User: A phenylalanine on a helix, in a site ringed by arginines, marks this face of the bacterial ribonuclease P protein component. How does a 65-residue minibinder meet it?

Target: MSPAAGKPPVPGSRHTLPKSERIRRRSEFSALFESGRRIHTGSLTVILGRNPSGTRRLGLVVGRRVAKTAVRRNRMKRLLREFFRLNKHRLPASQDILIVARKDFSSMKCQDLCGELEKALAGRMKA

Starting binder: NSHDYEIMIIEFAGYEYIVELDKKNEVIRVRLKSDDKEVDPEMFKVIKNIVKILLEDEKEEEEEQ

Backbone model:
């Protein structure tokens, strides 16, 4: 019998994604850069591609040049993971999404970042 | 070797990478921070693409047709 589905497991807490929802292989990243659709926003570059796994998967890039403290970078990653977690069901099945942070948005309100992403993904997410 | 290099640290796919750039902002070397080993050629190309995106935003403010 599986563990209680309504409780988050300790290693799968809200700040991380399970392996099946993360882009992991070098070739998968290469394919995104070679043939993925690139969308620029004010703070982000979003790269979209298909995968053979039947799941929605996320990749994140944050450089120290963008945000110098680990606290800020961790908040930026948390905001992006939260958006993905709450909205992944609205993406096509088998969708990879790679998000490159180009600005420090660690102080941005969640709703403003979500609005930026909603606009960038307009027409590519179900209502 | 006689020129200054820039160091860029990138968090990517759960790992940190140390990226060395020359004066022309070309990627010279990429190492995984955790073991300080150079990445394989495929990962080198991946990181190079990421750096291009990060630096292209700075260049997009110039007027070019």
């Amino acid at each position: 019998m599986s563990p209680a589905a309504g409780k988050p497991p300790v290693p799968g807490s809200r700040h991380t994604l399970p392996k099946s929802e993360r882009i992991r292989r070098r070739s998968e990243f290469s394919a995104l850069f070679e043939s993925g659709r690139r969308i620029h926003t004010g703070s982000l570059t979003v790269i979209l591609g298909r995968n053979p796994s039947g799941t929605r998967r996320l990749g994140l890039v944050v450089g120290r040049r963008v945000a110098k403290t680990a606290v800020r970078r961790n908040r930026m990653k948390r905001l992006l993971r939260e958006f993905f977690r709450l909205n992944k069901h609205r993406l096509p099945a088998s969708q990879d999404i790679l998000i490159v942070a180009r600005k420090d948005f660690s102080s941005m309100k969640c709703q403003d970042l979500c609005g930026e992403l909603e606009k960038a993904l307009a027409g590519r997410m179900k209502a | 070797n006689s020129h200054d290099y820039e160091i860029m640290i990138i968090e990517f796919a759960g790992y940190e990478y140390i990226v060395e750039l020359d004066k022309k902002n070309e990627v010279i070397r990429v190492r995984l921070k955790s073991d300080d080993k150079e990445v394989d050629p495929e990962m080198f190309k991946v990181i190079k693409n990421i750096v291009k995106i990060l630096l292209e935003d700075e260049k997009e403010e110039e007027e070019e047709q």

Model: That is the target's Phe33, which lies against the binder's helix. The binder's first strand pairs with the backbone of target Val62 and Arg64, while acidic side chains reach the surrounding arginines. All structures and binding effects here are computed estimates that only experiments could confirm. Each trial starts from the best design so far, and its substitutions carry forward only if it improves on that design.

User: What happens with E16D, N49I and I50L?

Model: Predicted affinity is lower. On the binder's helix, Asn49 and Ile50 originally touch target Phe33, with Ile50 also reaching Val61, while strand residue Glu16 grazes target Arg64 and Arg73. The variant cannot be placed reliably, so its contacts are unknown.

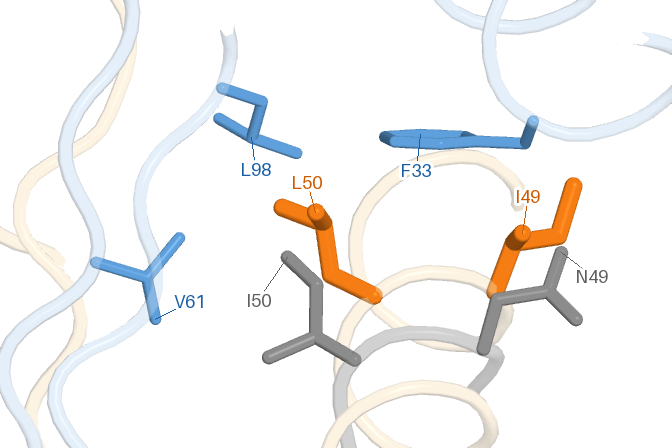
I50L and N49I near target Phe33 and Val61, with old side chains gray, new ones orange and target residues blue. Throughout, dashed lines are the polar contacts of just the one model drawn; some don't hold up in repeat predictions, and the text doesn't count them.

User: And A13K, D40Y and E58D?

Model: These are predicted to weaken binding, and the pose is uncertain. Binder loop residue Ala13 starts against target Phe29, while Asp40 and Glu58 form salt bridges to target Arg26 and Arg65. Adding a lysine and removing an acid plausibly suits this positive surface poorly.

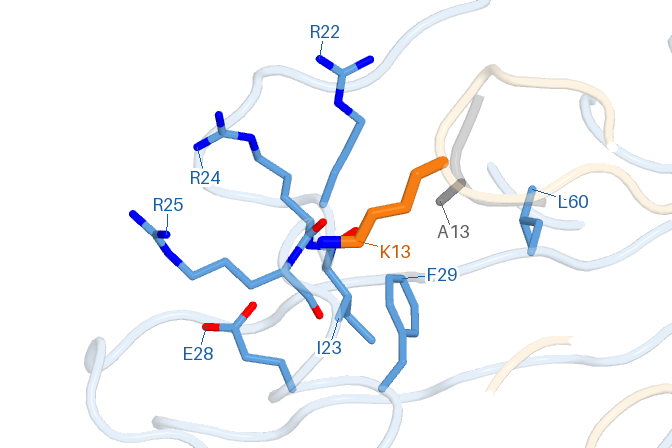
A13K, overlaid on the earlier pose, near target Arg24, Phe29 and Leu60.

User: What about D40P and E56L?

Model: The pair is predicted to be tolerated, with no real gain, so the starting design stays. In the binder's loop, Pro40 loses aspartate's salt bridge but still rests against target Arg26, suggesting that this bridge is dispensable. Helix position 56 has no consistent contact either way.

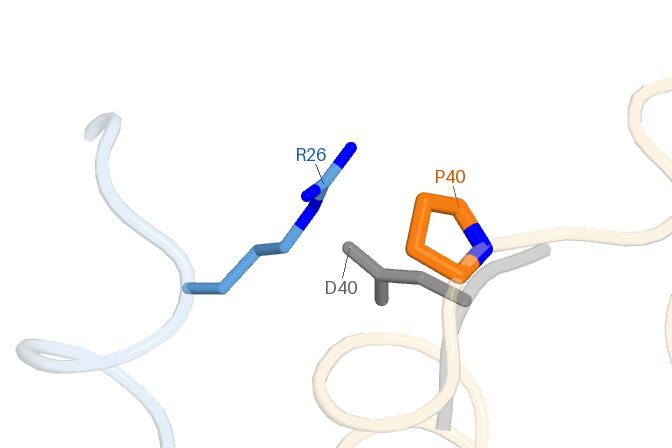
D40P beside target Arg26.

User: How do E6S, A13M and N49H fare?

Model: Predicted affinity is higher, making this the best design so far. Binder Met13 gives up alanine's backbone hydrogen bond to target Leu60, but its longer side chain reaches Arg24 as well as Phe29. Binder His49 stays on target Phe33, and Ser6 loses glutamate's faint contact with target Arg65. Elsewhere, binder Glu16 and Lys45 gain salt bridges to target Arg73 and Glu34, while Leu54 leaves target Val100. Broader packing may help, though no substitution is isolated.

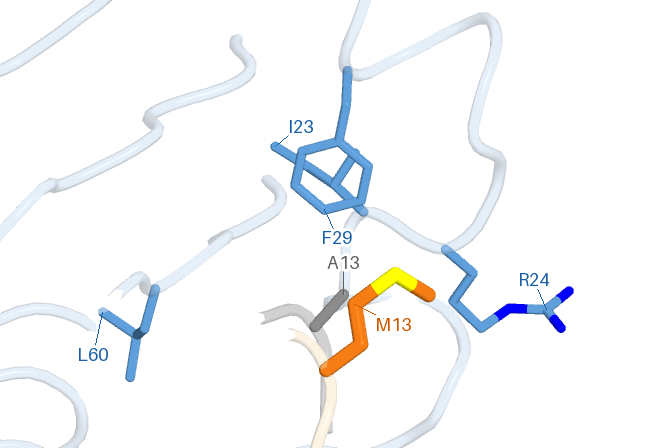
A13M with target Arg24, Phe29 and Leu60.

User: What do K33L, D57I and E58D do?

Model: They are predicted to be damaging. Replacing binder loop residue Lys33 removes a positive charge near target Arg64, but isoleucine cannot reproduce Asp57's hydrogen bond to target His40 or its salt bridge to Arg102. The acid facing target Arg65 also shortens. Without a dependable pose, the cause stays open.

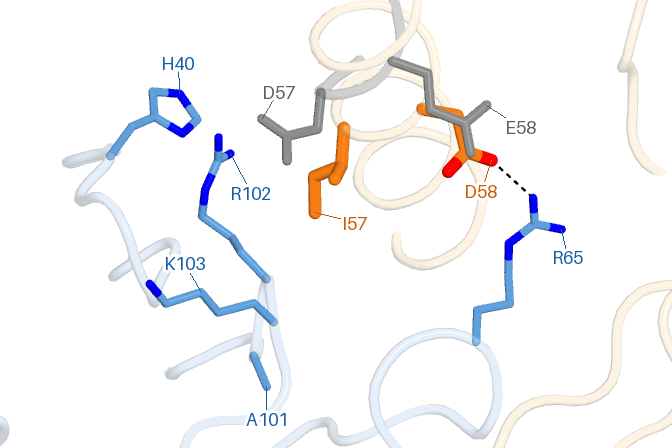
D57I and E58D near target His40, Arg65 and Arg102.

User: And E16D, K33W and H49I?

Model: Predicted affinity drops, and no clear arrangement emerges. The binder shortens the acid paired with target Arg73, puts a bulky ring in the loop near target Arg64, and loses the histidine lying on target Phe33. Asp16 and Ile49 also appear together in the first trial, so their effects remain entangled.

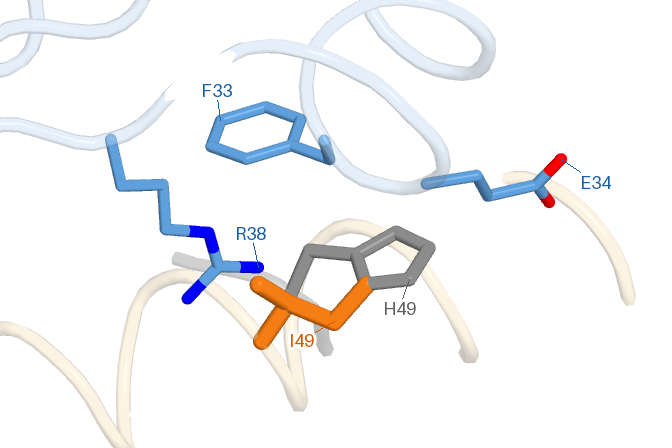
H49I near target Phe33, Glu34 and Arg38.

User: What about F12Y, I50V and I53L?

Model: Predicted affinity is far lower. Beforehand, binder strand residue Phe12 sits on target Phe29 and Val61, and both helix isoleucines touch target Phe33, with Ile53 extending to Arg38, Thr45 and Val100. The new placement is unresolved, but such conservative substitutions faring so badly suggests a hydrophobic patch sensitive to shape or polarity.

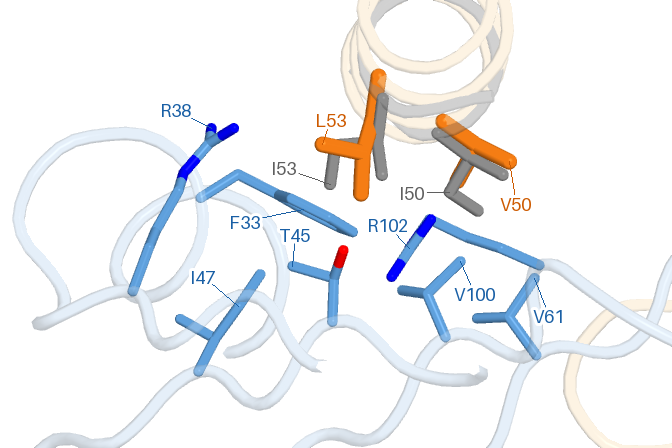
I53L and I50V, overlaid on the earlier pose, with target Phe33, Val61 and Val100.

User: How about L55K and D57A?

Model: This pair is predicted to strengthen binding and carries forward. On the binder's helix, Ala57 still touches target Arg102, losing its salt bridge and the hydrogen bond to His40. Binder Glu60 now bridges to that arginine, which may compensate. Binder Lys55 brings a like charge near target Arg65, so the contacts do not fully explain the gain.

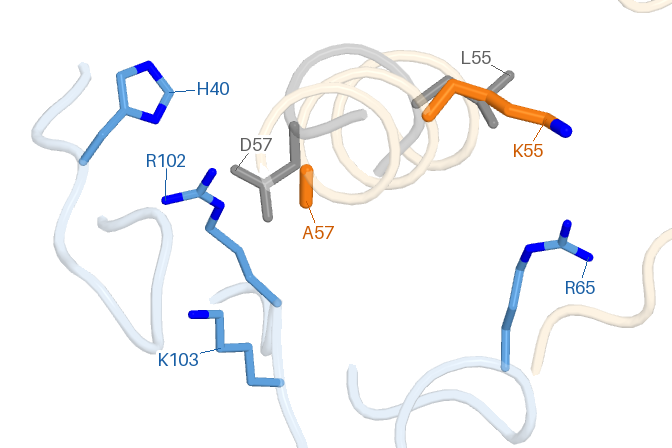
D57A and L55K near target His40, Arg65 and Arg102.

User: What follows from I53V, K55T and E61L?

Model: Binding is predicted to weaken. Along the binder's helix, Val53 keeps contact with target Phe33, Thr45 and Val100, Thr55 removes the like charge, and Leu61 grazes target Arg102 instead of Lys103. Some contacts appear elsewhere, including a salt bridge from binder Glu56 to target Arg38, but others with target Arg26 and Ser30 disappear. The smaller valine may seat the helix less well.

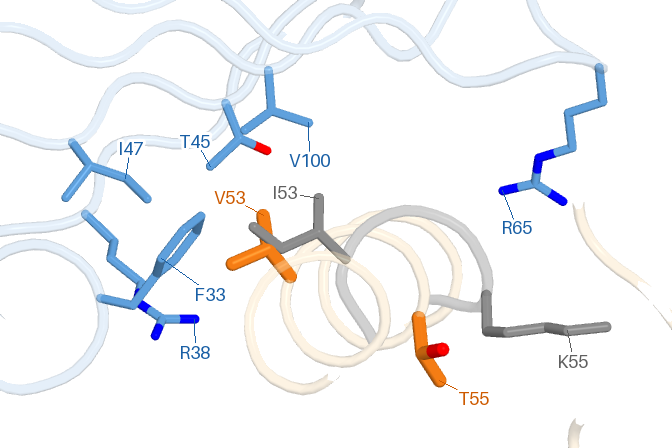
I53V and K55T with target Phe33, Thr45, Arg65 and Val100.

User: And E11Q, F12R and E42K?

Model: They are predicted to be very damaging, leaving no trustworthy pose. Binder Glu11 ordinarily bridges to target Arg73 and Lys77, and Glu42 touches target Arg26 and Ser27 while hydrogen bonding to Ser30. Each substitution makes the binder more positive against a positive target, and Arg12 puts a charge where a ring meets hydrophobic residues. Both effects probably contribute.

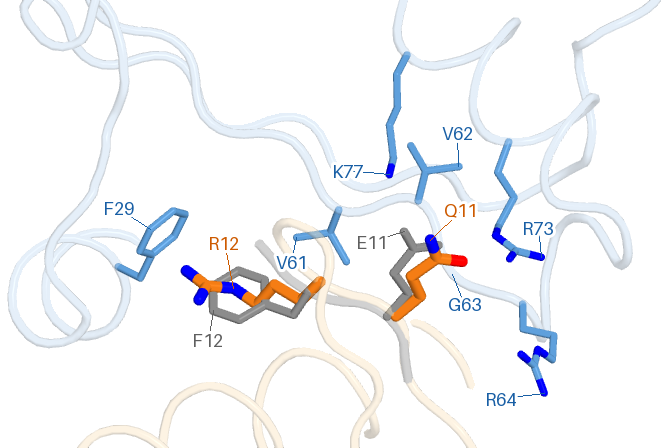
E11Q and F12R, overlaid on the earlier pose, near target Phe29, Val61, Arg73 and Lys77.

User: What about F12Y, A57L and E60M?

Model: Predicted affinity falls sharply, and the binder's position is uncertain. Tyrosine adds a hydroxyl to the ring facing target Phe29 and Val61, leucine adds bulk near target Arg102, and methionine cannot keep Glu60's bridge to that arginine. Both trials containing Tyr12 fare very poorly, hinting that the hydroxyl is unwelcome.

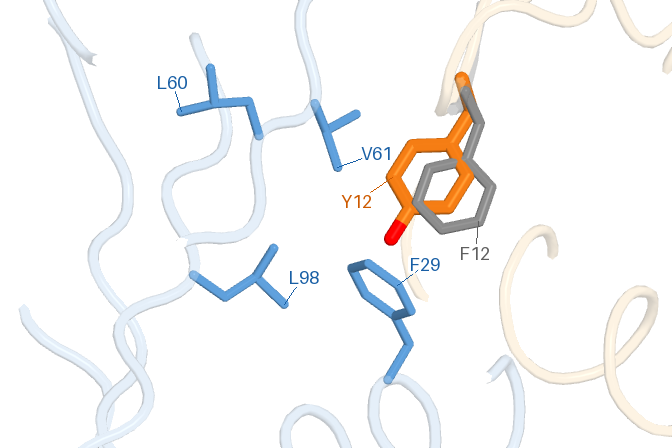
F12Y, overlaid on the earlier pose, with target Phe29, Val61 and Leu98.

User: How do Y17W, K37E and E61R turn out?

Model: Predicted affinity is much higher, giving a new best design so far. Where binder Glu61 only grazes target Lys103, Arg61 lies against it and hydrogen bonds to the backbone of Arg102. Binder Ile7, Ile9 and Glu11 also gain backbone hydrogen bonds to target Arg65, Arg64 and Val62. Neither strand position 17 nor loop position 37 contacts the target consistently, before or after, though they could act through the binder's fold or charge.

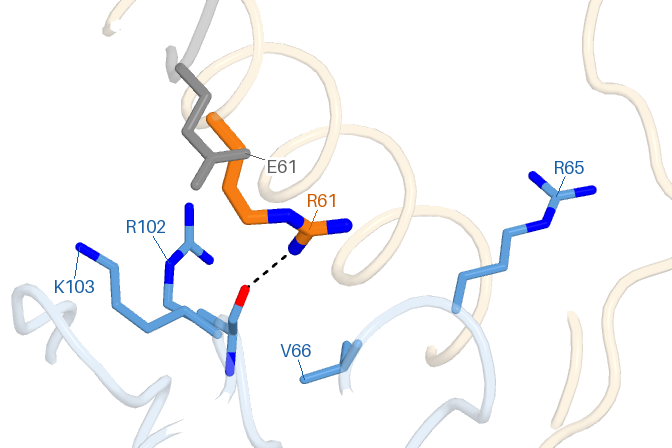
E61R beside target Arg102 and Lys103.

User: What do I7T, E56Q and R61M change?

Model: They lower predicted affinity. Binder Thr7 preserves the backbone bond to target Arg65, and Gln56 loses only a marginal contact with target Arg102. Binder Met61 still touches target Lys103, but cannot donate arginine's hydrogen bond, and binder Glu64 loses its salt bridge to that lysine. These lost polar links may explain the decline.

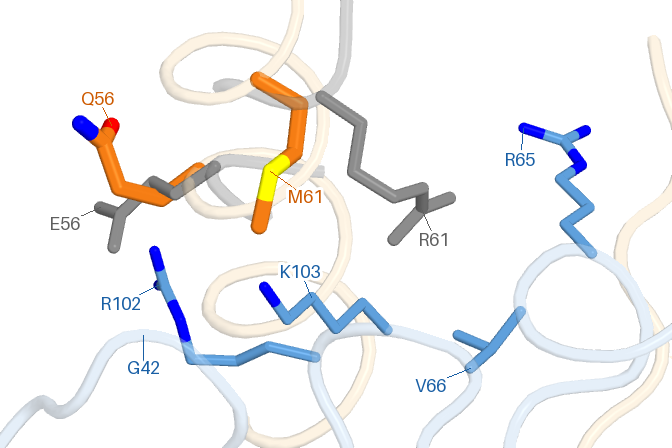
R61M and E56Q near target Arg102 and Lys103.

User: And I9V, V46I and K55L?

Model: The combination is predicted to be advantageous and is kept. On the binder's helix, Val46 touches target Phe29, whereas the larger Ile46 also reaches Arg26 and Phe33. Restoring Leu55 removes the like charge near target Arg65, and Val9 retains the strand's contacts with target Arg64. Fuller packing and less repulsion are both plausible reasons.

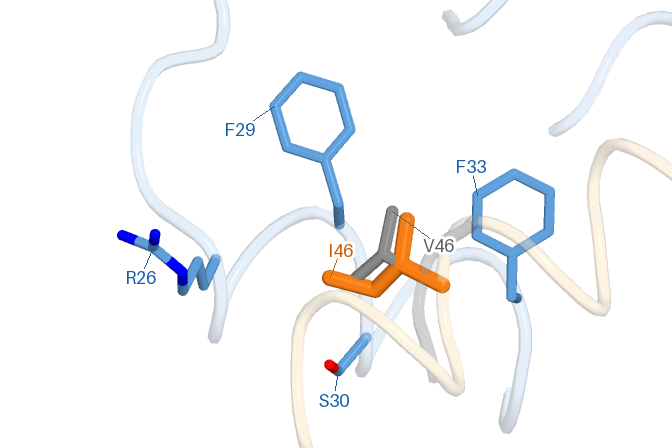
V46I among target Arg26, Phe29, Ser30 and Phe33.

User: What about E11S and F12I?

Model: Predicted affinity is lower. Binder Ser11 keeps the backbone bond to target Val62 and hydrogen bonds to Lys77, but forfeits glutamate's salt bridges to Arg64, Arg73 and Lys77. Binder Ile12 still meets target Phe29 and Val61. The strand stays paired, probably with poorer charge matching and less hydrophobic coverage.

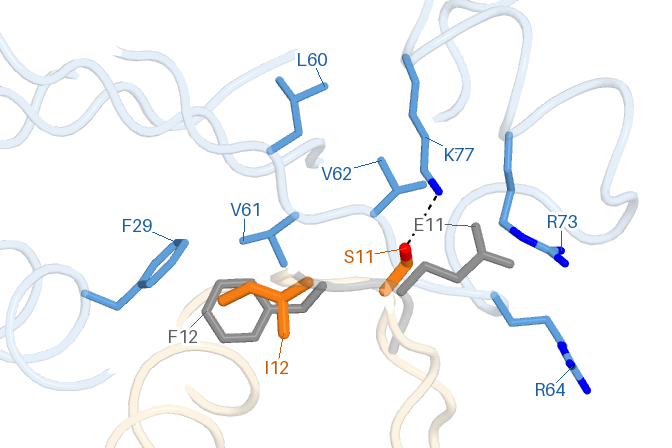
E11S and F12I with target Phe29, Val61, Arg73 and Lys77.

User: How about F12W, I46S and H49V?

Model: These are predicted to weaken binding. Binder Trp12 reaches target Phe33 in addition to Phe29 and Val61, and Val49 stays on target Phe33. However, small, polar Ser46 loses target Arg26 and Phe29, and binder Ile53 slips off target Phe33. The larger ring apparently cannot offset thinner packing along the helix.

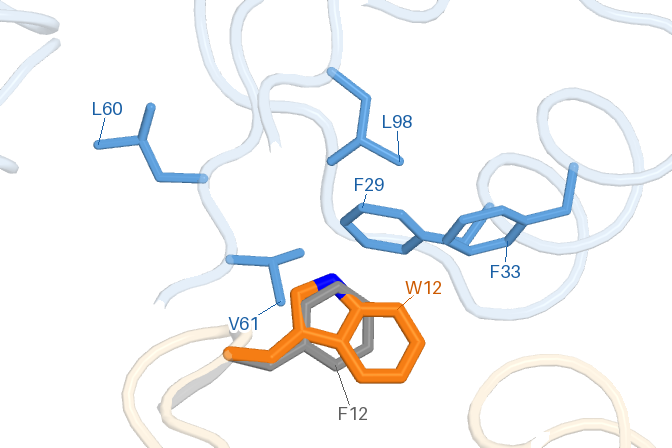
F12W near target Phe29, Phe33 and Val61.

User: What happens with E42D, I53K and R61W?

Model: Predicted affinity is far lower, and the binder sits differently. Its Asp42 gains a salt bridge to target Arg26 but loses the bond to Ser30, while Trp61 moves from target Lys103 toward His40, Thr41 and Arg102. Binder Lys53 merely skims target Phe33 and Arg38, abandoning Thr45 and Val100. Losing that hydrophobic anchor may drive the shift.

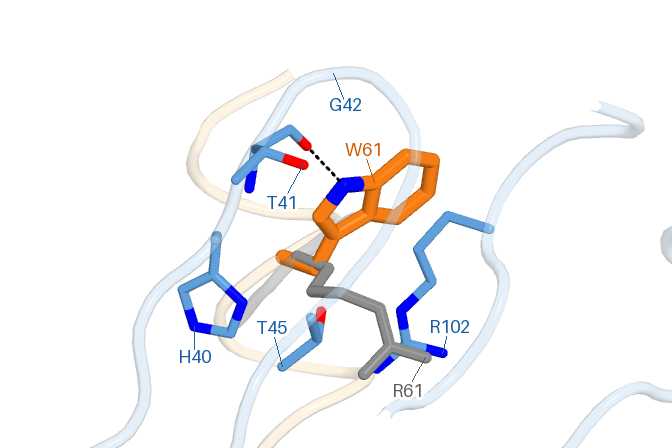
R61W near target His40, Thr41 and Arg102, with the old binder overlaid on the new pose.

User: And V9M, E11R and I53N?

Model: They are predicted to be severely damaging, and no reliable complex emerges. Methionine enlarges the strand residue against target Arg64, arginine reverses the charge facing target Arg73 and Lys77, and asparagine makes the helix polar opposite target Phe33 and Val100. Repulsion and lost hydrophobic packing are likely causes.

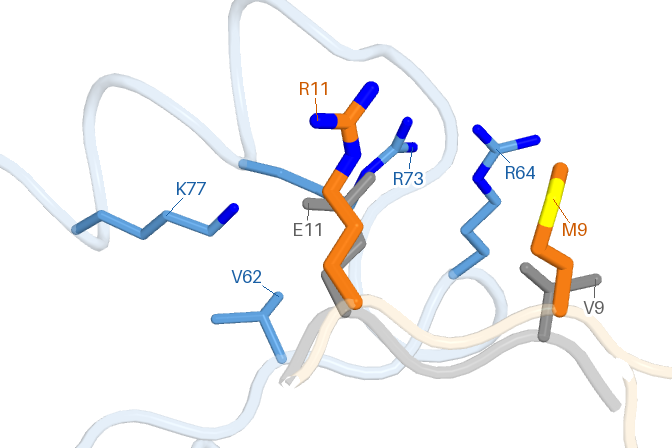
E11R and V9M, overlaid on the earlier pose, near target Arg64, Arg73 and Lys77.

User: What about I10W, E58D and E60D?

Model: Binding is predicted to weaken greatly. Binder Trp10 presses on target Val61, which isoleucine only brushes, and both shortened helix acids keep their bridges to target Arg65 and Arg102. Binder Glu11 stops packing against target Arg73. The bulky ring may strain the strand, but the contacts do not explain so large a loss.

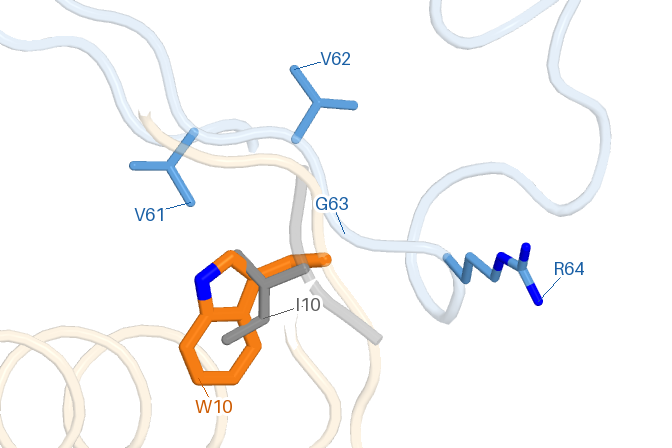
I10W beside target Val61, Val62, Gly63 and Arg64.

User: Which design is best overall?

Model: The one produced by I9V, V46I and K55L, with far higher predicted affinity than the start and a confidently modelled interface. Altogether it carries E6S, I9V, A13M, Y17W, K37E, V46I, N49H, D57A and E61R.

Final binder: NSHDYSIMVIEFMGYEWIVELDKKNEVIRVRLKSDDEEVDPEMFKIIKHIVKILLEAEKEREEEQ

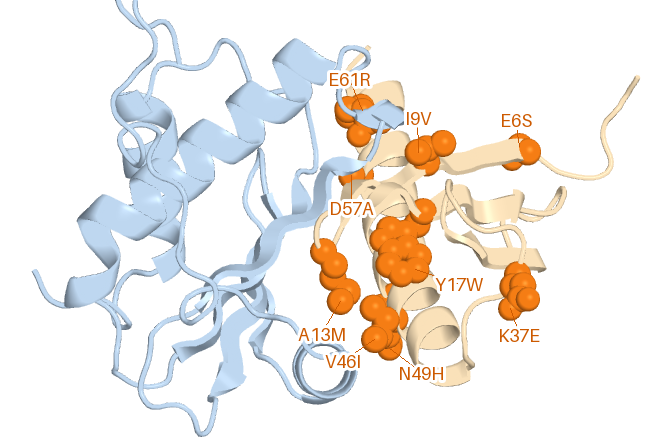
The final complex, with the target pale blue, the binder pale orange and side chains that differ from the start as orange spheres.

User: What does this target want from a binder?

Model: The predictions favor a paired strand and a closely fitted hydrophobic center bordered by acids, although grouped substitutions make each preference an inference. Binder positions 7, 9 and 11 supply backbone hydrogen bonds. Phe12, Met13 and isoleucines at 46, 50 and 53 cover the patch formed by target Phe29, Phe33, Val61 and Val100, with binder His49 alongside.

Around that center, the predictions favor binder Glu11 facing target Arg64, Arg73 and Lys77, and glutamates at 58 and 60 facing target Arg65 and Arg102. A small alanine suits binder position 57, and arginine suits 61, where it can reach the target's backbone. They argue against positive charge at binder positions 11 to 13, a hydroxyl on the ring at 12, smaller or polar side chains at 46 and 53, and possibly a bulky ring at 10.